The target is a UPF0033 domain-containing protein from Rhodospirillales.

Target sequence: MTRSAAYVPDFNVQEEPRIAVLDITTEKCPMTFVRTRLALDGLPPGGLLAVRLKGEEPLKNISRSARALGHTILSDVPQPDGSVVLTLRKKQETPAS

Starting binder, a nanobody numbered sequentially along its chain: EVQLVESGGGLVQPGGSLRLSCAASGSSFVILYPAWYRQAPGKGRELVAGITIGGGPEYADSVKGRFTISRDNAKNTLYLQMNSLRPEDTAVYYCAFSYIDFSALRPTRYWGQGTLVTVSS

All structures and binding outcomes here are computed predictions, with no experiment behind them.

Problem: The first candidate puts Phe102Tyr and Thr108Ala into the binder's CDR3. The starting design, our reference, has no reliable placement on the target, so neither old residue has known partners. Is the candidate predicted to bind more strongly or more weakly?

Solution: More weakly, and the reference stays. The candidate cannot be placed reliably either, so no contacts explain the difference.

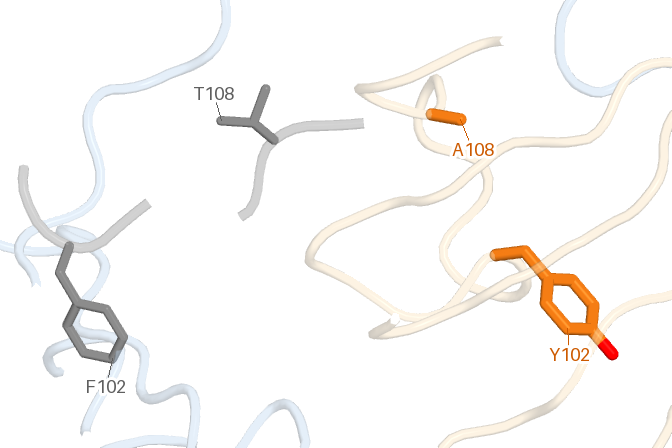
Phe102Tyr and Thr108Ala, with old side chains gray and new ones orange; target residues, blue in these close-ups, are too distant to appear. Here and below, any dashes link polar atoms that lie close in one sampled model; the text follows the consensus of the predictions, so the two can differ.

Problem: Ser28Thr and Val30Ala alter two CDR1 residues, again without known partners. What do they do to the predicted interaction?

Solution: Nothing notable, and neither is kept. Adding a methyl group at one position and trimming another leaves the placement uncertain.

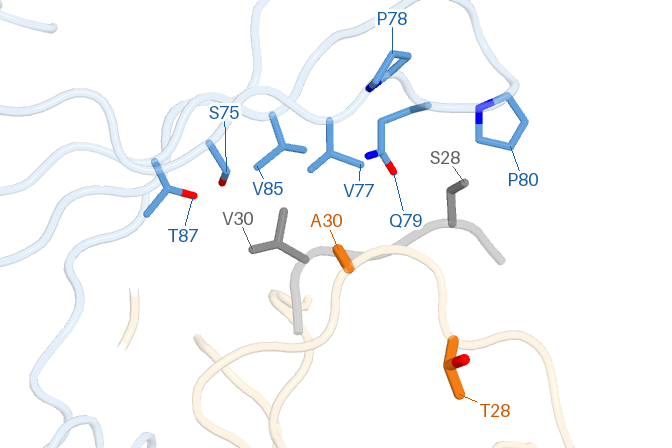
Ser28Thr and Val30Ala, with target residues including Ser75, Val77 and Val85.

Problem: If we swap in Phe29Gly in CDR1 and Arg106Lys in CDR3, where contacts are likewise unknown, does the modelled binder hold on any differently?

Solution: Yes, it is predicted to hold on better, and this becomes the reference. A credible pose emerges, with Gly29 grazing target Gln79 and Lys106 grazing target Val21. Such faint contacts explain little. Removing the ring may let CDR1 settle, but the two mutations share the credit.

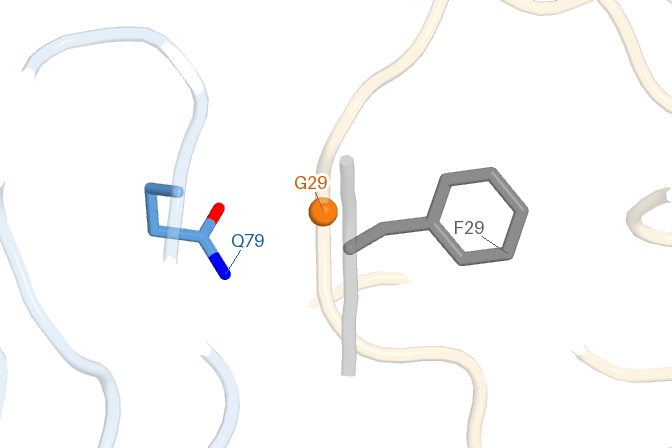
Phe29Gly beside target Gln79.

Problem: Tyr33 in CDR1 rests on target Pro17, and Ile100 in CDR3 on target Val21. With Tyr33Val and Ile100Phe, should we expect binding to be kept, gained or lost?

Solution: A large loss is predicted, and the pose becomes uncertain. Aromatic rings stack well on proline, which valine cannot imitate, while phenylalanine may be too bulky at 100. Either could be responsible.

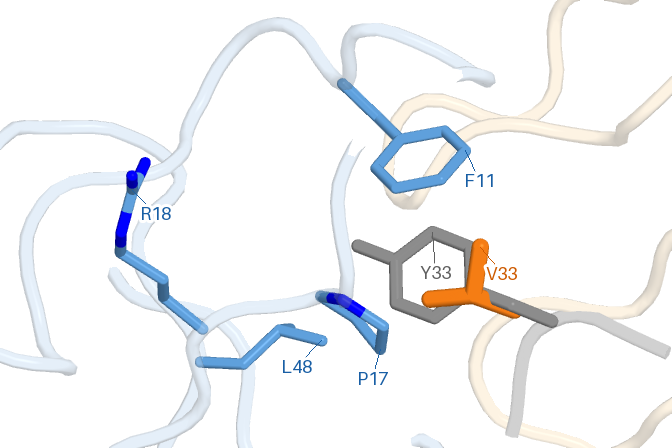
Tyr33Val, with target Phe11, Pro17, Arg18 and Leu48.

Problem: In CDR3, Leu105 lies against target Val21 and Pro107 against target Ile19. True or false: Leu105Arg with Pro107Tyr costs predicted binding.

Solution: True, and no dependable pose remains. Arginine brings charge to a nonpolar contact, and replacing proline relaxes the loop's backbone, so both are plausible causes.

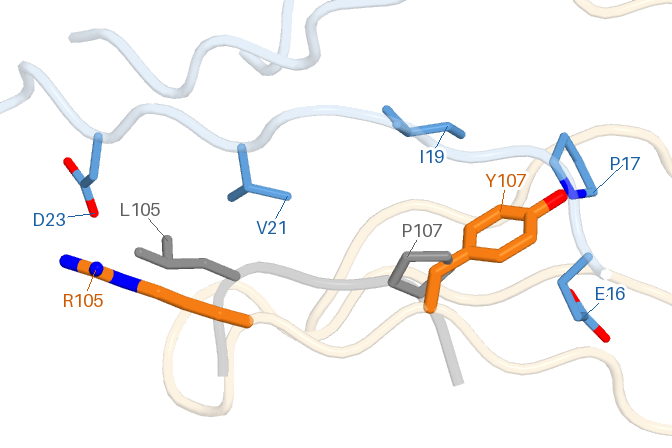
Leu105Arg and Pro107Tyr, with target residues including Ile19, Val21 and Asp23.

Problem: Phe102 covers Val21, Leu22, Arg52 and Val85 on the target's strands. Is Phe102Val predicted to be a stronger or weaker binder?

Solution: Weaker, with no trustworthy placement. Valine is hydrophobic too, but probably too short to span the surface that the ring covers.

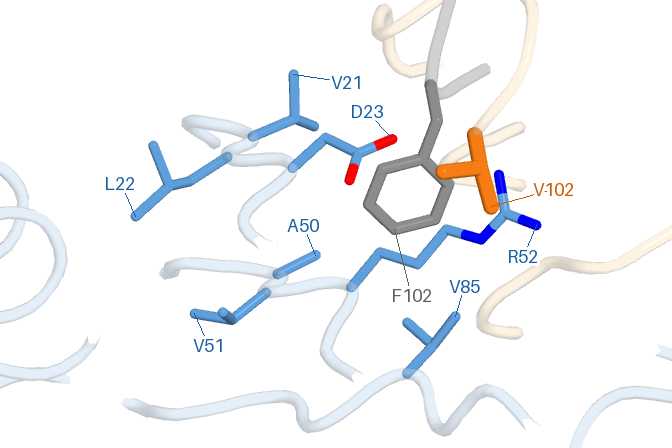
Phe102Val, with target residues including Val21, Leu22, Arg52 and Val85.

Problem: Ser98 in CDR3 sits against Pro17 in a target loop. What does Ser98His do to the modelled interaction?

Solution: It loosens it, and the pose is no longer clear. A rigid ring close to the backbone may fit poorly beside this loop.

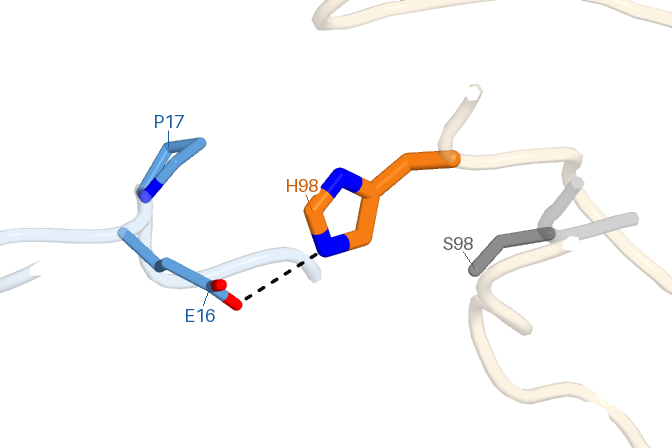
Ser98His beside target Glu16 and Pro17.

Problem: Leu32 in CDR1 touches target Ile19. If we swap in Leu32Phe, does the predicted hold change?

Solution: Yes, it improves, and Phe32 joins the reference. The ring keeps target Ile19 and adds Pro17 and Leu48, probably filling the nonpolar space between loop and strand more fully.

The binder also shifts. Its Tyr33 meets target Glu16, Ser98 hydrogen-bonds to that same glutamate, and Ile100 reaches target Ile19. In exchange, binder Tyr37 leaves target Val13, and binder Leu47 and Thr52 leave target Phe11.

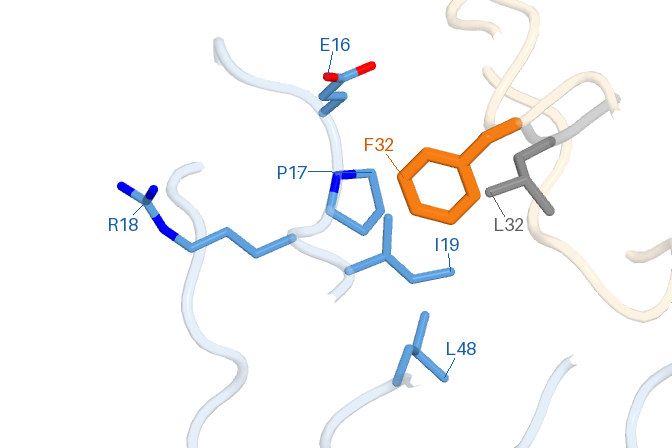
Leu32Phe, with target residues including Pro17, Ile19 and Leu48.

Problem: Gly55 in CDR2 has no lasting partner, while Ser98 has its hydrogen bond to target Glu16. Are Gly55Ile and Ser98Gln expected to keep, gain or lose binding?

Solution: A large gain is predicted, and both enter the reference. Ile55 nestles against target Leu48 and Leu74, whereas Gln98 only brushes Glu16. Binder Tyr37 now lies against that glutamate and hydrogen-bonds to it, and Phe32 adds target Arg18. Binder Ile53, Leu105 and Arg109 give up packing against target Thr87, Val21 and Glu16, respectively.

Covering two leucines with a hydrophobic side chain is an appealing explanation, although neither mutation is tested alone.

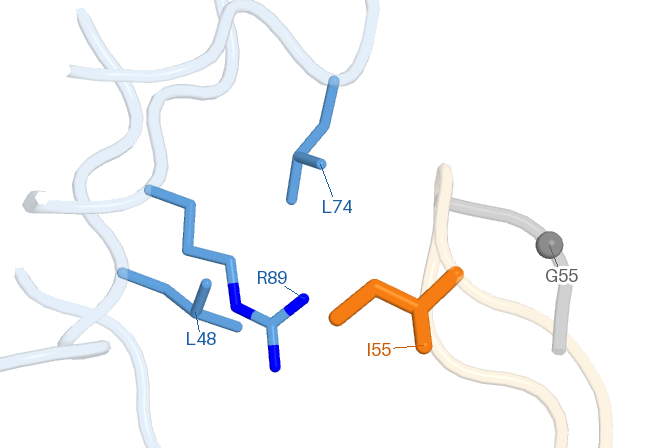
Gly55Ile, with target Leu48, Leu74 and Arg89.

Problem: Ile100 now contacts target Ile19, Val21 and Ala50, and its neighbor Asp101 skims Val21. True or false: Ile100Tyr with Asp101Tyr costs predicted binding.

Solution: True, and heavily, leaving no reliable pose. Two large rings may crowd a patch that suits a compact aliphatic residue. This echoes Ile100Phe, though both candidates carry a second mutation.

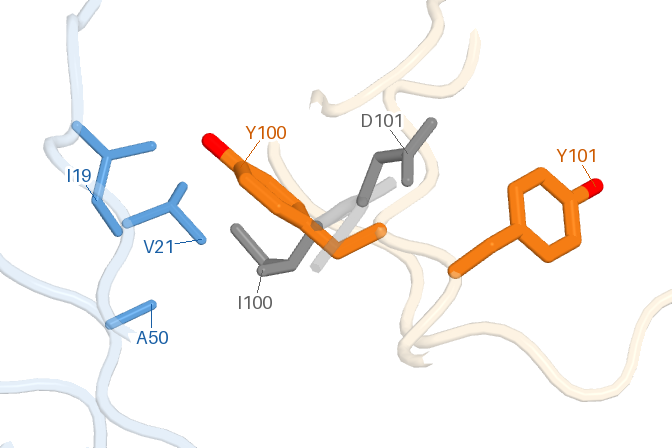
Ile100Tyr and Asp101Tyr overlaid on the reference pose, with target Ile19, Val21 and Ala50.

Problem: Gly54 in CDR2 lightly touches target Leu74. Is Gly54Arg predicted to be a stronger or weaker binder?

Solution: Much weaker. The pose shifts, and Arg54 only grazes target Gly46 and Leu48. Binder Ile53 moves from target Ser75 to Leu74, Ile55 loses Leu74, and Tyr37 loses its packing on target Glu16. Glycine's small size or backbone freedom probably lets the flanking isoleucines sit well.

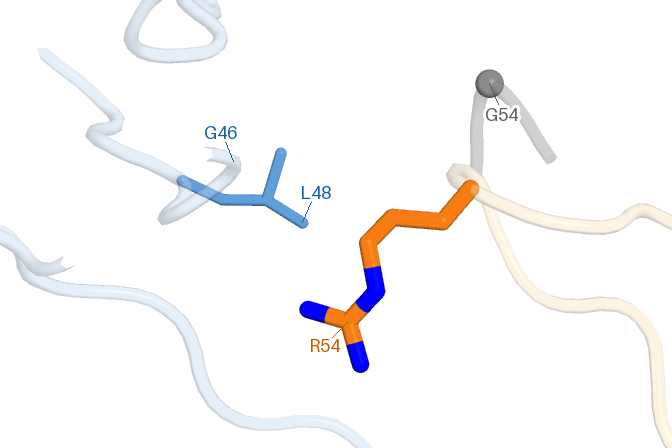
Gly54Arg, with target Gly46 and Leu48.

Problem: Gln98 makes only glancing contact with target Glu16. What does Gln98Lys do to the predicted interaction?

Solution: It loosens it, so Gln98 stays. Yet Lys98 forms a salt bridge with target Glu16 and a hydrogen bond to the backbone of target Pro17. These contacts do not explain the loss. Perhaps drawing the charge out of water costs more than the new bonds repay.

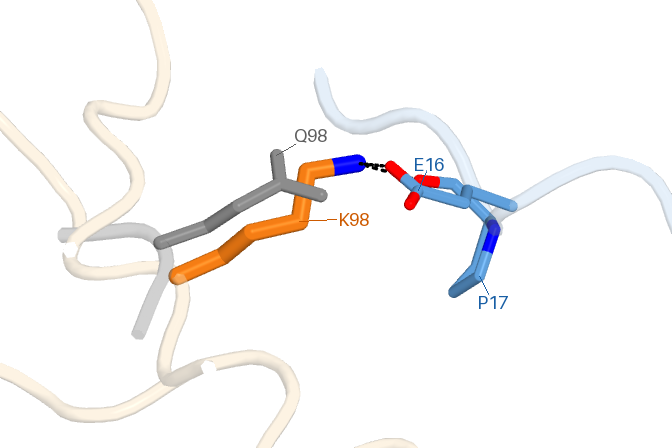
Gln98Lys beside target Glu16 and Pro17.

Problem: Gly54 and Asp101 just reach target Leu74 and Val21, respectively. If we swap in Gly54Asp and Asp101Phe, does the modelled hold change?

Solution: Yes, the predicted hold is far poorer. Asp54 presses against Leu74, while Phe101 still hardly meets Val21. In the shifted pose, binder Ile55 loses Leu74, Val30 loses target Val77, and Ile53 trades target Ser75 for Thr87. The resemblance to Gly54Arg suggests that a side chain at 54 unsettles CDR2, though Phe101 may contribute.

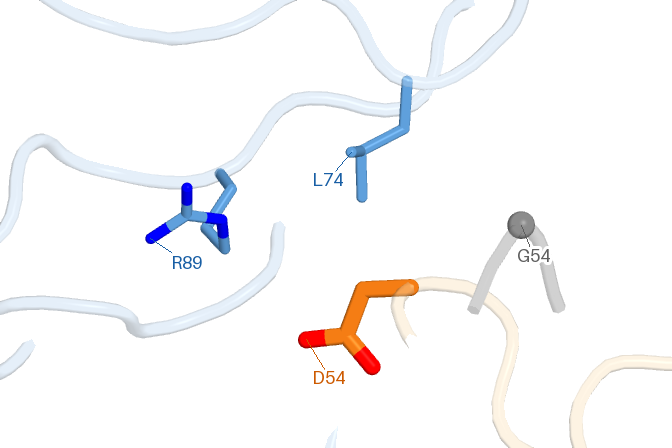
Gly54Asp, with target Leu74 and Arg89.

Problem: Tyr33 lies on target Glu16 and Pro17, and Phe102 now spans target Val21, Leu22, Asp23, Ala50, Val51, Arg52 and Val85. Are Tyr33Leu and Phe102Tyr expected to keep, gain or lose binding?

Solution: They are expected to lose a great deal, and the placement becomes doubtful. Leucine lacks a flat face for the proline, and a hydroxyl at 102 may be hard to bury. Their effects cannot be separated here.

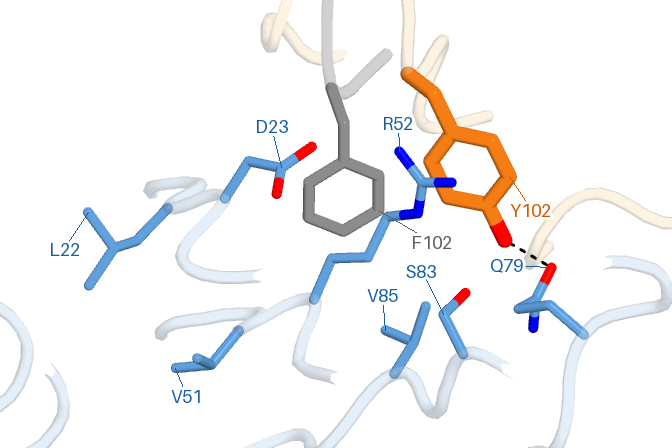
Phe102Tyr, with target residues including Leu22, Asp23, Arg52 and Val85.

Problem: Phe102Trp alone enlarges the ring on that same stretch of target strands. True or false: this costs predicted binding.

Solution: True. Trp102 keeps most partners but loses target Leu22 and Val51. Binder Leu105 regains target Val21, but Phe32 loses target Pro17, Arg18 and Leu48. The larger ring seems to disturb packing well beyond its own site. Since valine also does worse, phenylalanine appears to match the available space.

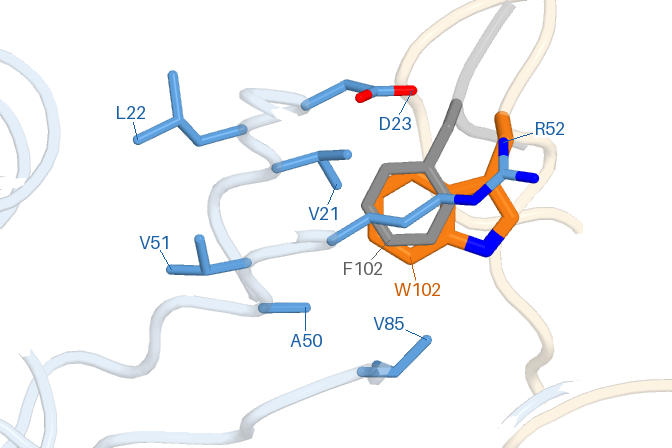
Phe102Trp, with target residues including Val21, Leu22, Val51 and Arg52.

Problem: Tyr33Lys replaces the ring on target Glu16 and Pro17, and Gly54Met replaces the glycine skirting target Leu74. Is this candidate predicted to be stronger or weaker?

Solution: Far weaker, without a credible pose. Lysine could in principle pair with the glutamate, but it gives up the ring, and methionine adds bulk at 54. Either may account for the loss.

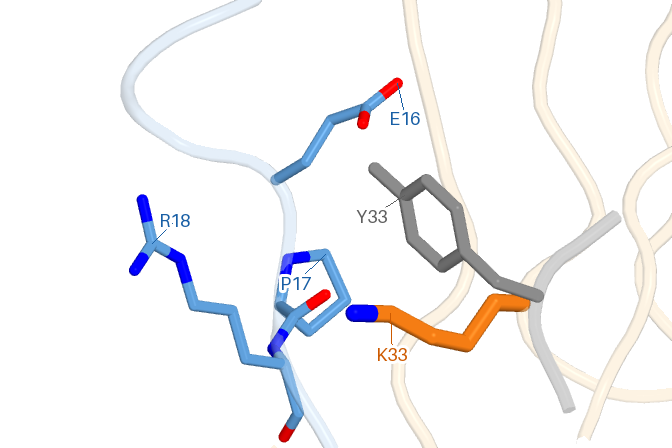
Tyr33Lys overlaid on the reference pose, with target Glu16, Pro17 and Arg18.

Problem: Asp101 sits at the edge of target Val21, while Phe102 spreads over it and the surrounding strands. What do Asp101Asn and Phe102Tyr do to the modelled interaction?

Solution: They loosen it greatly, and the pose is unresolved. Every candidate carrying Tyr102 fares worse, consistent with an unwelcome hydroxyl, but it never appears alone. The charge on Asp101 may matter too.

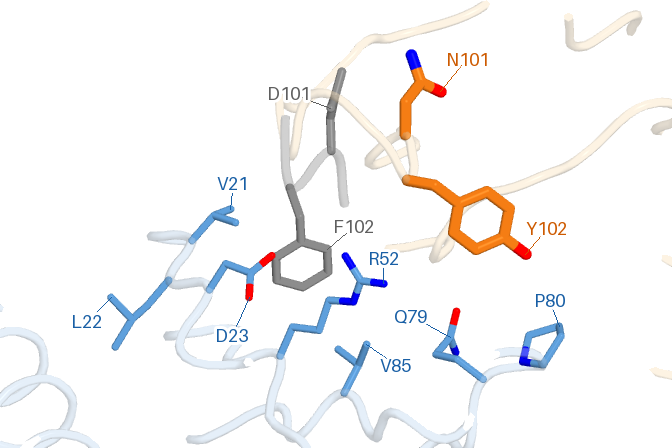
Asp101Asn and Phe102Tyr overlaid on the reference pose, with target residues including Val21, Asp23 and Arg52.

Problem: Thr52 in CDR2 rests against target Pro17, and Asp101 brushes target Val21. If we swap in Thr52Trp and Asp101Trp, does the predicted hold change?

Solution: Yes, it drops sharply, and the binder cannot be placed with assurance. Tryptophan may overcrowd the proline, which binder Phe32 and Tyr33 already flank, or distort CDR3 at 101.

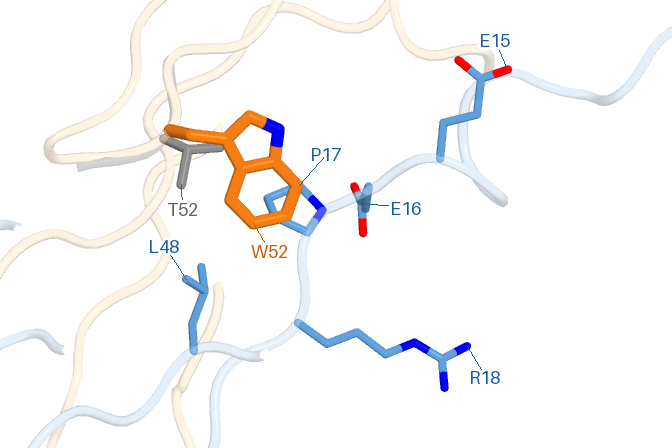
Thr52Trp overlaid on the reference pose, with target residues including Glu16, Pro17 and Arg18.

The best design therefore carries Phe29Gly, Leu32Phe, Gly55Ile, Ser98Gln and Arg106Lys. It is predicted to bind far better than the start, with a well-defined interface.

Final sequence: EVQLVESGGGLVQPGGSLRLSCAASGSSGVIFYPAWYRQAPGKGRELVAGITIGIGPEYADSVKGRFTISRDNAKNTLYLQMNSLRPEDTAVYYCAFQYIDFSALKPTRYWGQGTLVTVSS

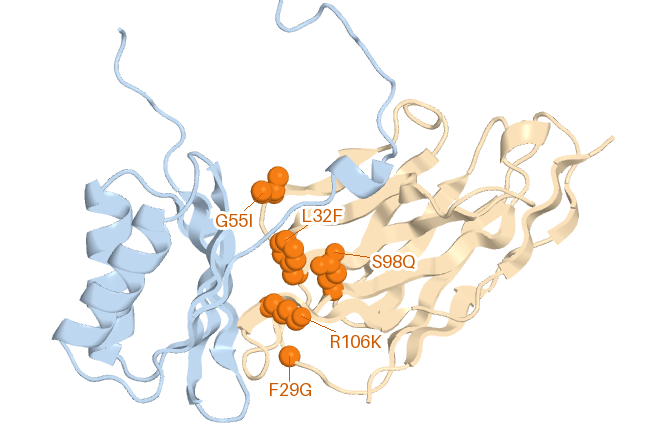
The final complex, with the target pale blue, the binder pale orange and the mutated side chains as orange spheres.

What does this target want from a binder? The predictions favor well-sized hydrophobic side chains across its strands. Binder Phe102 covers the patch around target Val21, Ala50, Arg52 and Val85, with Ile100 and Pro107 alongside on target Ile19. Binder Ile55 covers target Leu48 and Leu74, Ile53 meets target Ser75, and Val30 lies on target Val77 and Val85.

At the target's loop, they favor aromatic rings at binder positions 32 and 33, with a small Thr52 beside target Pro17. Polar partners come from binder Tyr37 and Arg109, which form a hydrogen bond and a salt bridge with target Glu16, and from Leu47, whose backbone hydrogen-bonds to target Asn12.

The predictions disfavor valine or tryptophan at 102, histidine or lysine at 98, and replacing Gly54. Removing the ring at 33, putting a ring at 100, replacing Asp101 and introducing Tyr102 also look risky, though that evidence comes only from paired mutations. Above all, the predictions favor preserving the fit of neighboring residues over adding bulk or an extra charge pair.